Mutational analysis of a minibinder designed against a YbjN domain-containing protein

The starting design was a helical minibinder of 90 residues, modeled against a YbjN domain-containing protein from Clostridiaceae. All structures and outcomes were computed rather than measured, with each effect inferred by comparing predicted interfaces.

Target sequence: MNNTATRFSKLLEKNGFPMPIIRVQENENETIFAFGQIIKNHNVNVVIDFDEDNTCVDFNIFDLIQLSEGSNNAEIYNLINRINGSYRFPKFYINEEGSVVAQITVPYENSVSEEMLFDMLRSMMTFCNNVMDDLEKASK

Starting design: MSVRRELIRLLKEFAESKNKRIASMAQAAIFLLRIGRASDRILEQLREILEEYERGGGDKEVVERFKEFIREHRPILLAVFFDDVIRRRR

The binder's second helix lay across the target's strands, where its Ala28, Phe31, Leu32 and Ile35 met a largely hydrophobic surface that included target Ile22, Val24, Ile32, Val47 and Phe62. Around this patch, binder Arg34 and Arg37 paired with acidic side chains, while the first helix reached the target loops bearing Glu69, Glu96 and Glu97. Each round mutated the working design, meaning the best design up to that point.

Round 1 introduced D83R, and predicted binding trailed that of the working design by a wide margin. Asp83, in the binder's fourth helix, had no steady contact with the target, yet the variant could not be placed with confidence. The contacts did not explain this result.

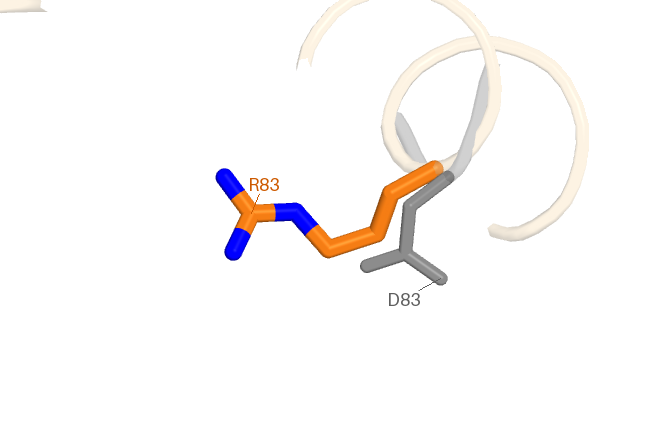
D83R overlaid on the earlier pose, with the old side chain in gray and the new one in orange; target residues, blue in the close-ups, are too distant to appear here. In every panel, a dashed line is a polar contact in that particular model; only those that persist from model to model count as bonds in the text.

In round 2, predicted affinity went down with I35R. The binder's Ile35 had packed against target Ile32, Asp49 and Phe62, and the arginine variant had no reliable pose. Although an acid lay nearby, a long, charged side chain probably suited this mostly nonpolar site less well than a compact hydrocarbon.

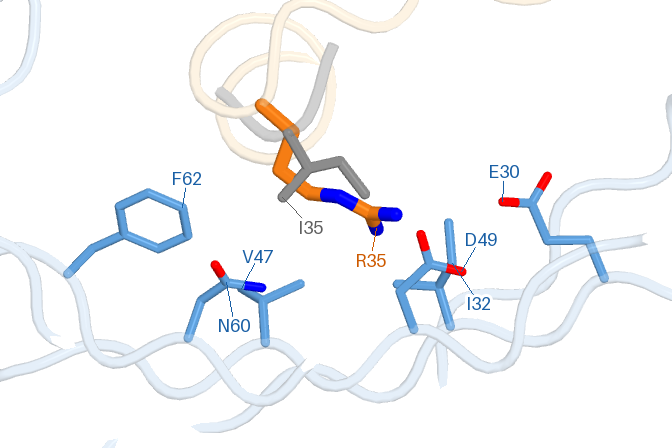
I35R overlaid on the earlier pose, with target Glu30, Ile32, Val47, Asp49, Asn60 and Phe62.

The R34E variant of round 3 bound less favorably than the working design in the modeled complex. Binder Arg34, in the second helix, had rested on target Phe62 and formed salt bridges with Asp63 and Glu97. The variant's placement was uncertain, but a glutamate facing those two acids would be expected to turn attraction into repulsion.

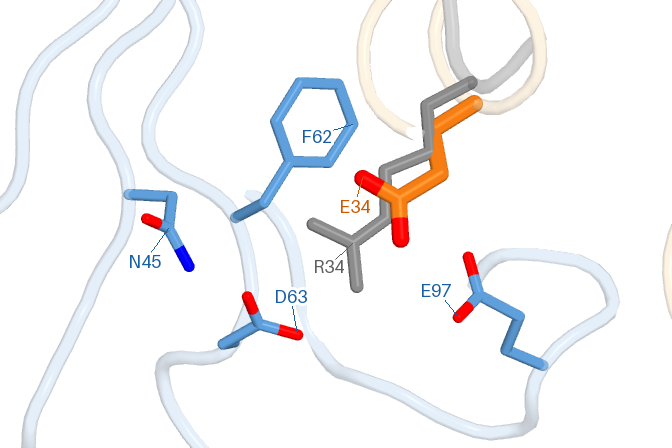
R34E overlaid on the earlier pose, with target Asn45, Phe62, Asp63 and Glu97.

With R37I in round 4, the binder's predicted hold on the target loosened greatly. Arg37, in the loop after the second helix, had packed against target Glu30 and formed salt bridges with both Glu30 and Asp49. No dependable pose emerged for isoleucine, which presumably lacked the charge and reach to engage these carboxylates.

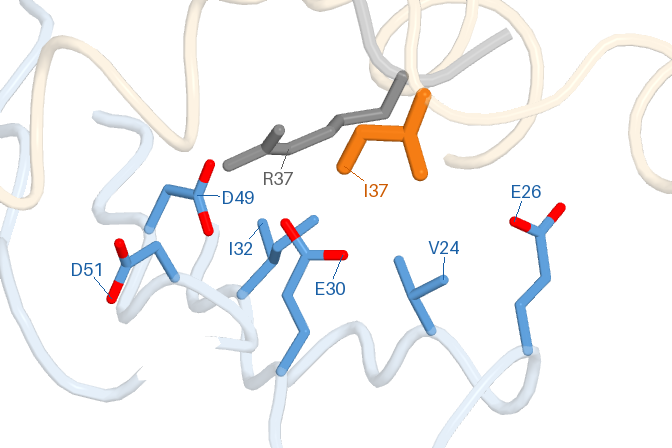
R37I overlaid on the earlier pose, with nearby target residues including Glu26, Glu30, Asp49 and Asp51.

For round 5, the calculations indicated that A28L disfavored complex formation. Binder Ala28 had sat against target Ile22, and the leucine variant was not confidently positioned. The larger side chain may have crowded the place where the second helix approached the strands.

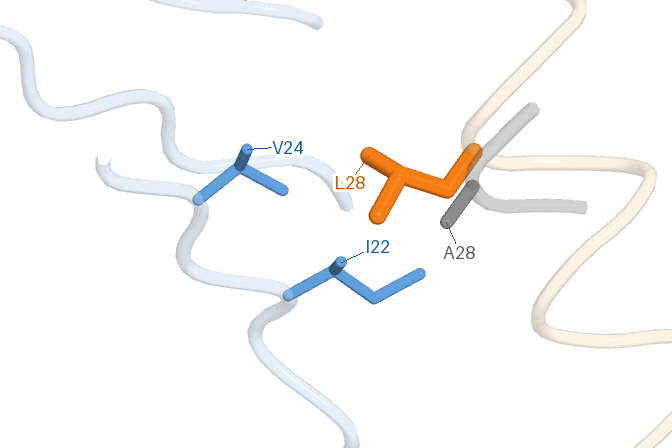
A28L with target Ile22 and Val24.

The model from round 6 suggested that S39G loosened binding. Ser39, in the same binder loop as Arg37, had only grazed target Glu26, and the glycine variant's pose was doubtful. So faint a contact explained little, although losing a polar side chain could have left the loop less ordered.

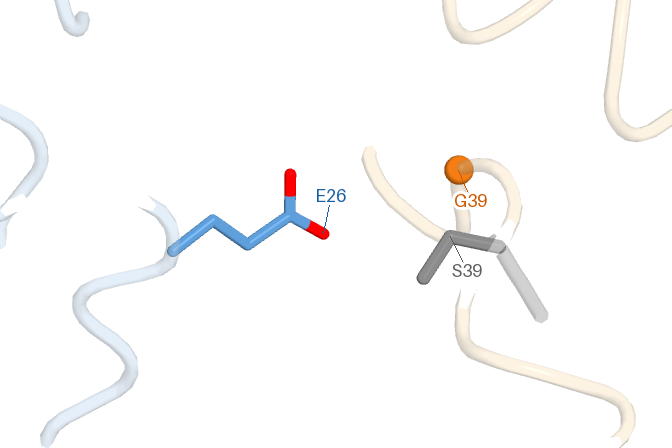
S39G with target Glu26.

Round 7 tested L32W, whose predicted binding fell far short of that of the working design. The binder's Leu32 had packed on target Val24, whereas the tryptophan variant found no convincing pose. A rigid indole was probably too bulky to fit between the helix and the strands.

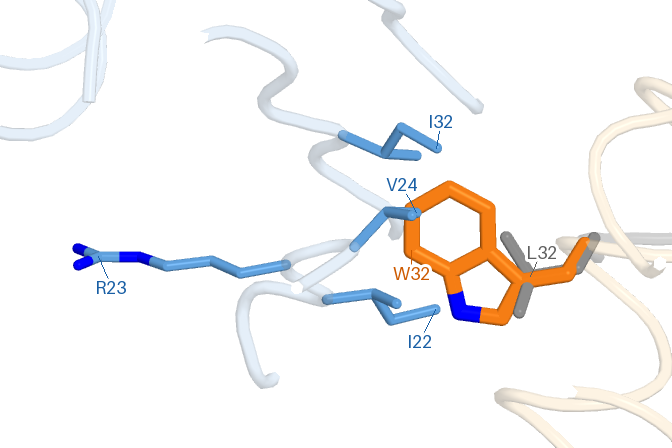
L32W overlaid on the earlier pose, with target Ile22, Arg23, Val24 and Ile32.

In round 8, R37Y sent predicted affinity sharply down. The arginine's salt bridges with target Glu30 and Asp49 were no longer possible, and the binder's placement was again unreliable. Tyrosine is large and can donate a hydrogen bond, so this result, together with R37I, pointed to positive charge as the likely requirement.

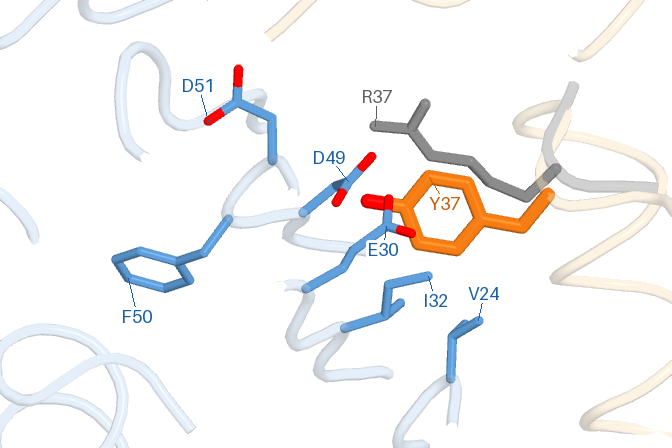
R37Y overlaid on the earlier pose, with nearby target residues including Glu30, Ile32, Asp49 and Asp51.

The R5A variant of round 9 was modeled to bind more favorably than the working design. Arg5, in the binder's first helix, had formed a salt bridge with target Glu69 and packed on Glu97. Alanine gave up that bridge and packed on both Glu96 and Glu97, while binder Ala28 lost its contact with target Ile22. A short side chain may have let the helix settle against the loop, outweighing an ion pair that was perhaps weakened by solvent. R5A was carried forward.

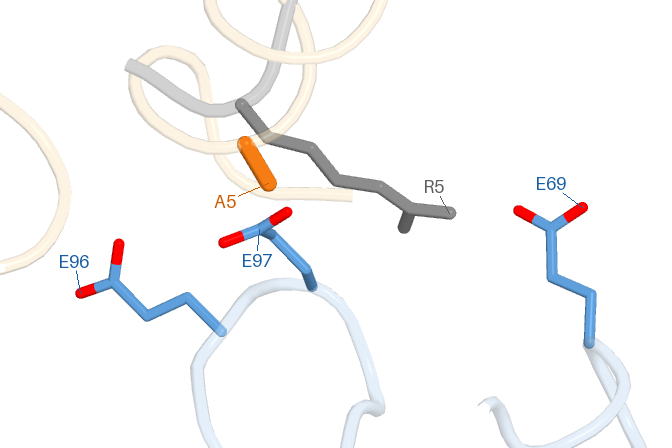
R5A with target Glu69, Glu96 and Glu97.

With L32V in round 10, the computed hold on the target slackened. Binder Leu32 by then only brushed target Val24 and Ile32, and valine made no steady contact at all. A new salt bridge between binder Arg37 and target Asp58 evidently did not compensate. Valine was probably too short and is also less suited to a helix, leaving leucine preferred over both a smaller and a larger residue.

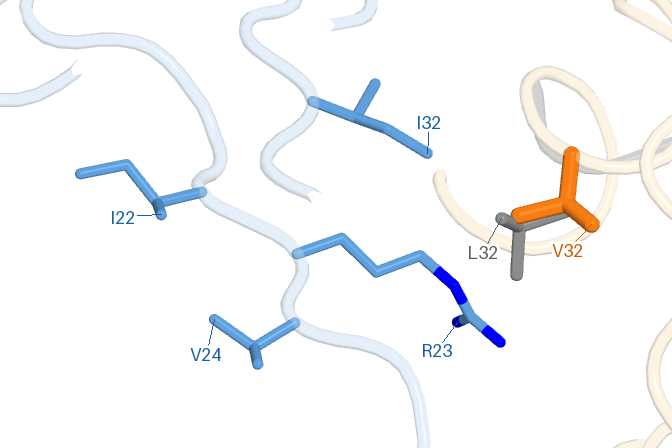
L32V with target Ile22, Arg23, Val24 and Ile32.

In round 11, the calculations showed S39N to be roughly neutral toward complex formation. In this background, neither serine nor asparagine at this binder loop position touched the target steadily. One small polar residue apparently could stand in for another, and the working design kept its serine.

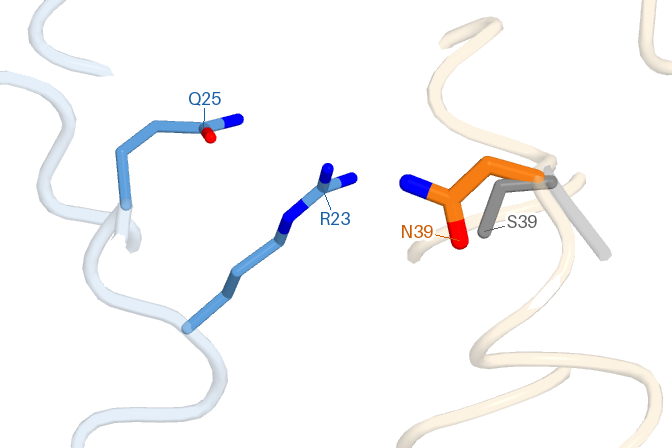
S39N with target Arg23 and Gln25.

Modeling in round 12 suggested that S39A greatly weakened binding. Alanine, like the serine it replaced, had no steady target contact, so the interface offered no direct explanation. Since glycine had also fared worse while asparagine was tolerated, a hydrogen-bonding side chain may have helped to shape the loop carrying Arg37.

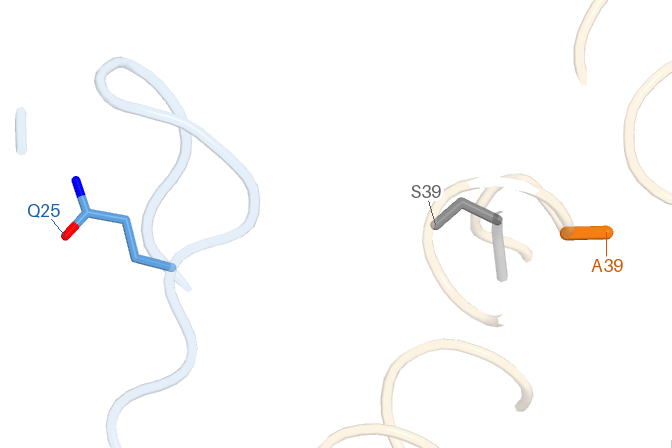
S39A with target Gln25.

Round 13 introduced F31A, and predicted binding surpassed that of the working design. Binder Phe31, in the second helix, had packed on target Ile22, Ala34, Asn45 and Val47, of which alanine retained only Val47. Elsewhere, binder Lys12 gained a salt bridge with target Asp63, and binder Gln27 came to pack on target Ile22. Despite its broad contact, the ring may have propped the binder away from a better fit. F31A joined R5A in the working design.

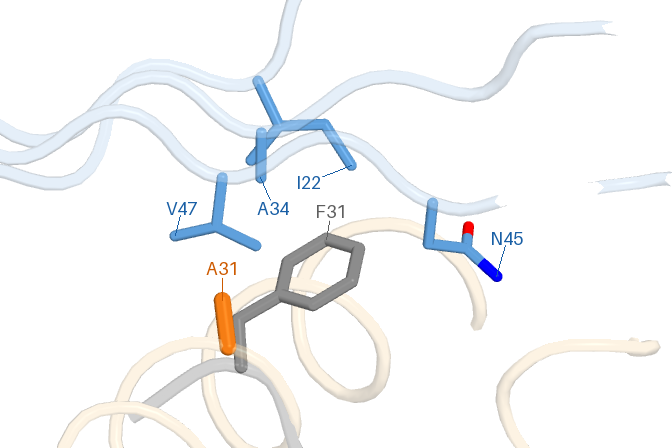
F31A with target Ile22, Ala34, Asn45 and Val47.

Predicted affinity went up with L46A in round 14. Neither leucine nor alanine at this position in the binder's third helix made steady contact with the target. Any benefit was therefore presumably indirect, perhaps arising from the way the binder's helices packed together. The mutation was retained.

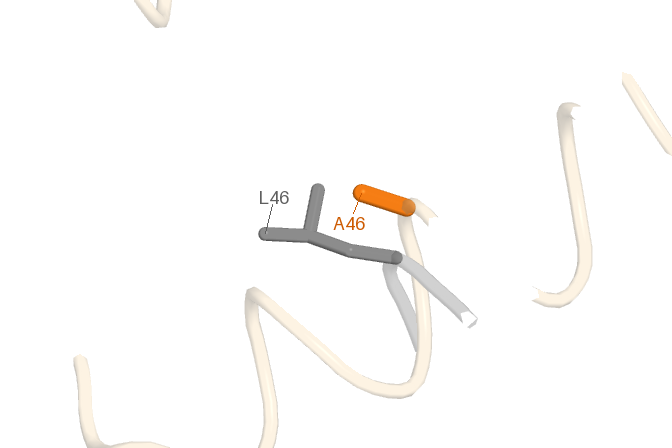
L46A, with no target residue close enough to be drawn.

Round 15 returned to D83R, and the variant was modeled to bind about as favorably as the working design. Neither side chain engaged the target steadily, and the mutation was not kept. The contrast with round 1 suggested that its effect depended on the rest of the binder, which now carried three alanine substitutions.

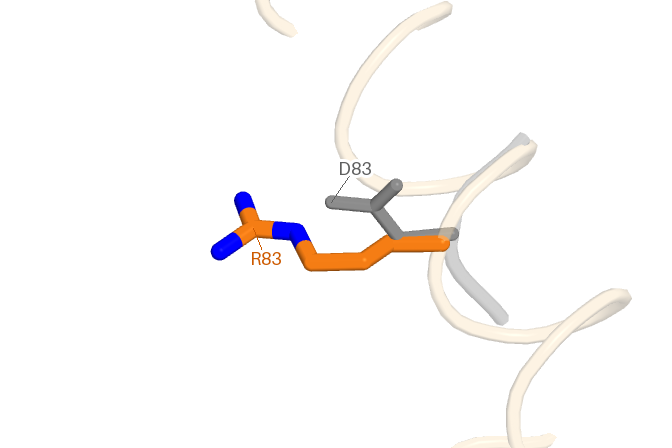
D83R in the later background, with no target residue close enough to be drawn.

With R34F in round 16, the predicted hold on the target loosened markedly. Phenylalanine kept the packing on target Phe62 and added Asn45, but forfeited the arginine's salt bridges with Asp63 and Glu97. Binder Ser2, Arg4 and Ala5 also lost their contacts with target Glu96. Taken with R34E, this implied that the positive charge anchored the binder beside the acidic loops in a way that aromatic packing could not.

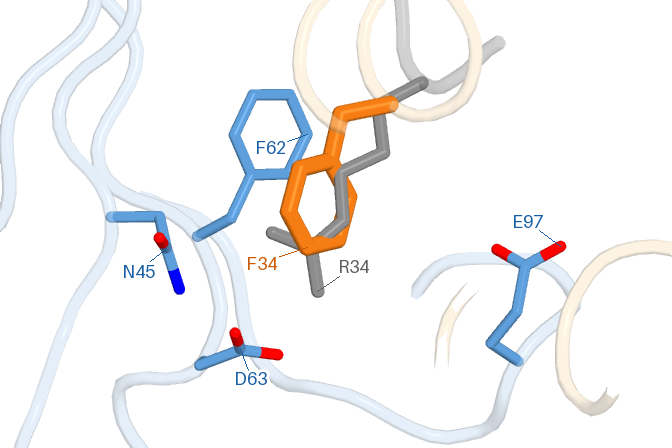
R34F with target Asn45, Phe62, Asp63 and Glu97.

The best design overall combined R5A, F31A and L46A. It was predicted to bind far better than the starting design, and its interface was modeled with confidence.

Final design: MSVRAELIRLLKEFAESKNKRIASMAQAAIALLRIGRASDRILEQAREILEEYERGGGDKEVVERFKEFIREHRPILLAVFFDDVIRRRR

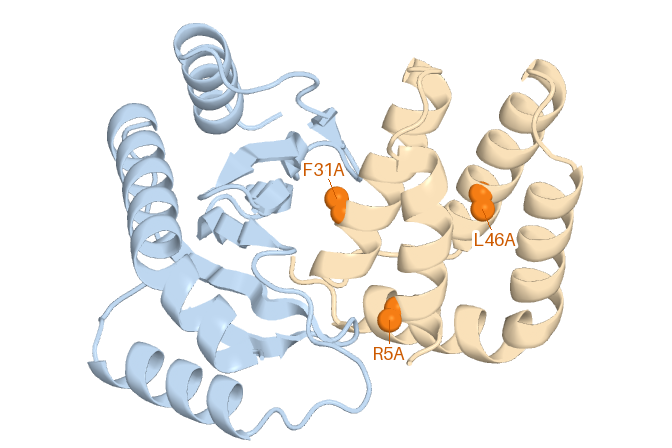
The whole final complex, with the target in pale blue, the binder in pale orange and the side chains that differ from the start as orange spheres.

For this target, the predictions favored a closely fitted hydrophobic center bordered by positive charge. At the center, the preferred binder residues were Ile35, against target Ile32, Val47, Asp49 and Phe62, and Leu32, against target Val24 and Glu26. At the border, binder Arg34 paired with target Asp63 and Glu97, and binder Arg37 with target Glu30 and Asp49. Binder Ser2, Arg4, Ile8 and Lys12 also engaged the acidic loops, Gln27 packed on target Ile22, and Arg41 paired with target Glu26, although none of these was tested by mutation.

The models preferred alanine to the larger residues tried at binder positions 5, 28, 31 and, away from the interface, 46, and favored a small polar residue at 39. They argued against removing the positive charge at 34 or 37, placing arginine at 35, and making position 32 much bulkier or shorter than leucine.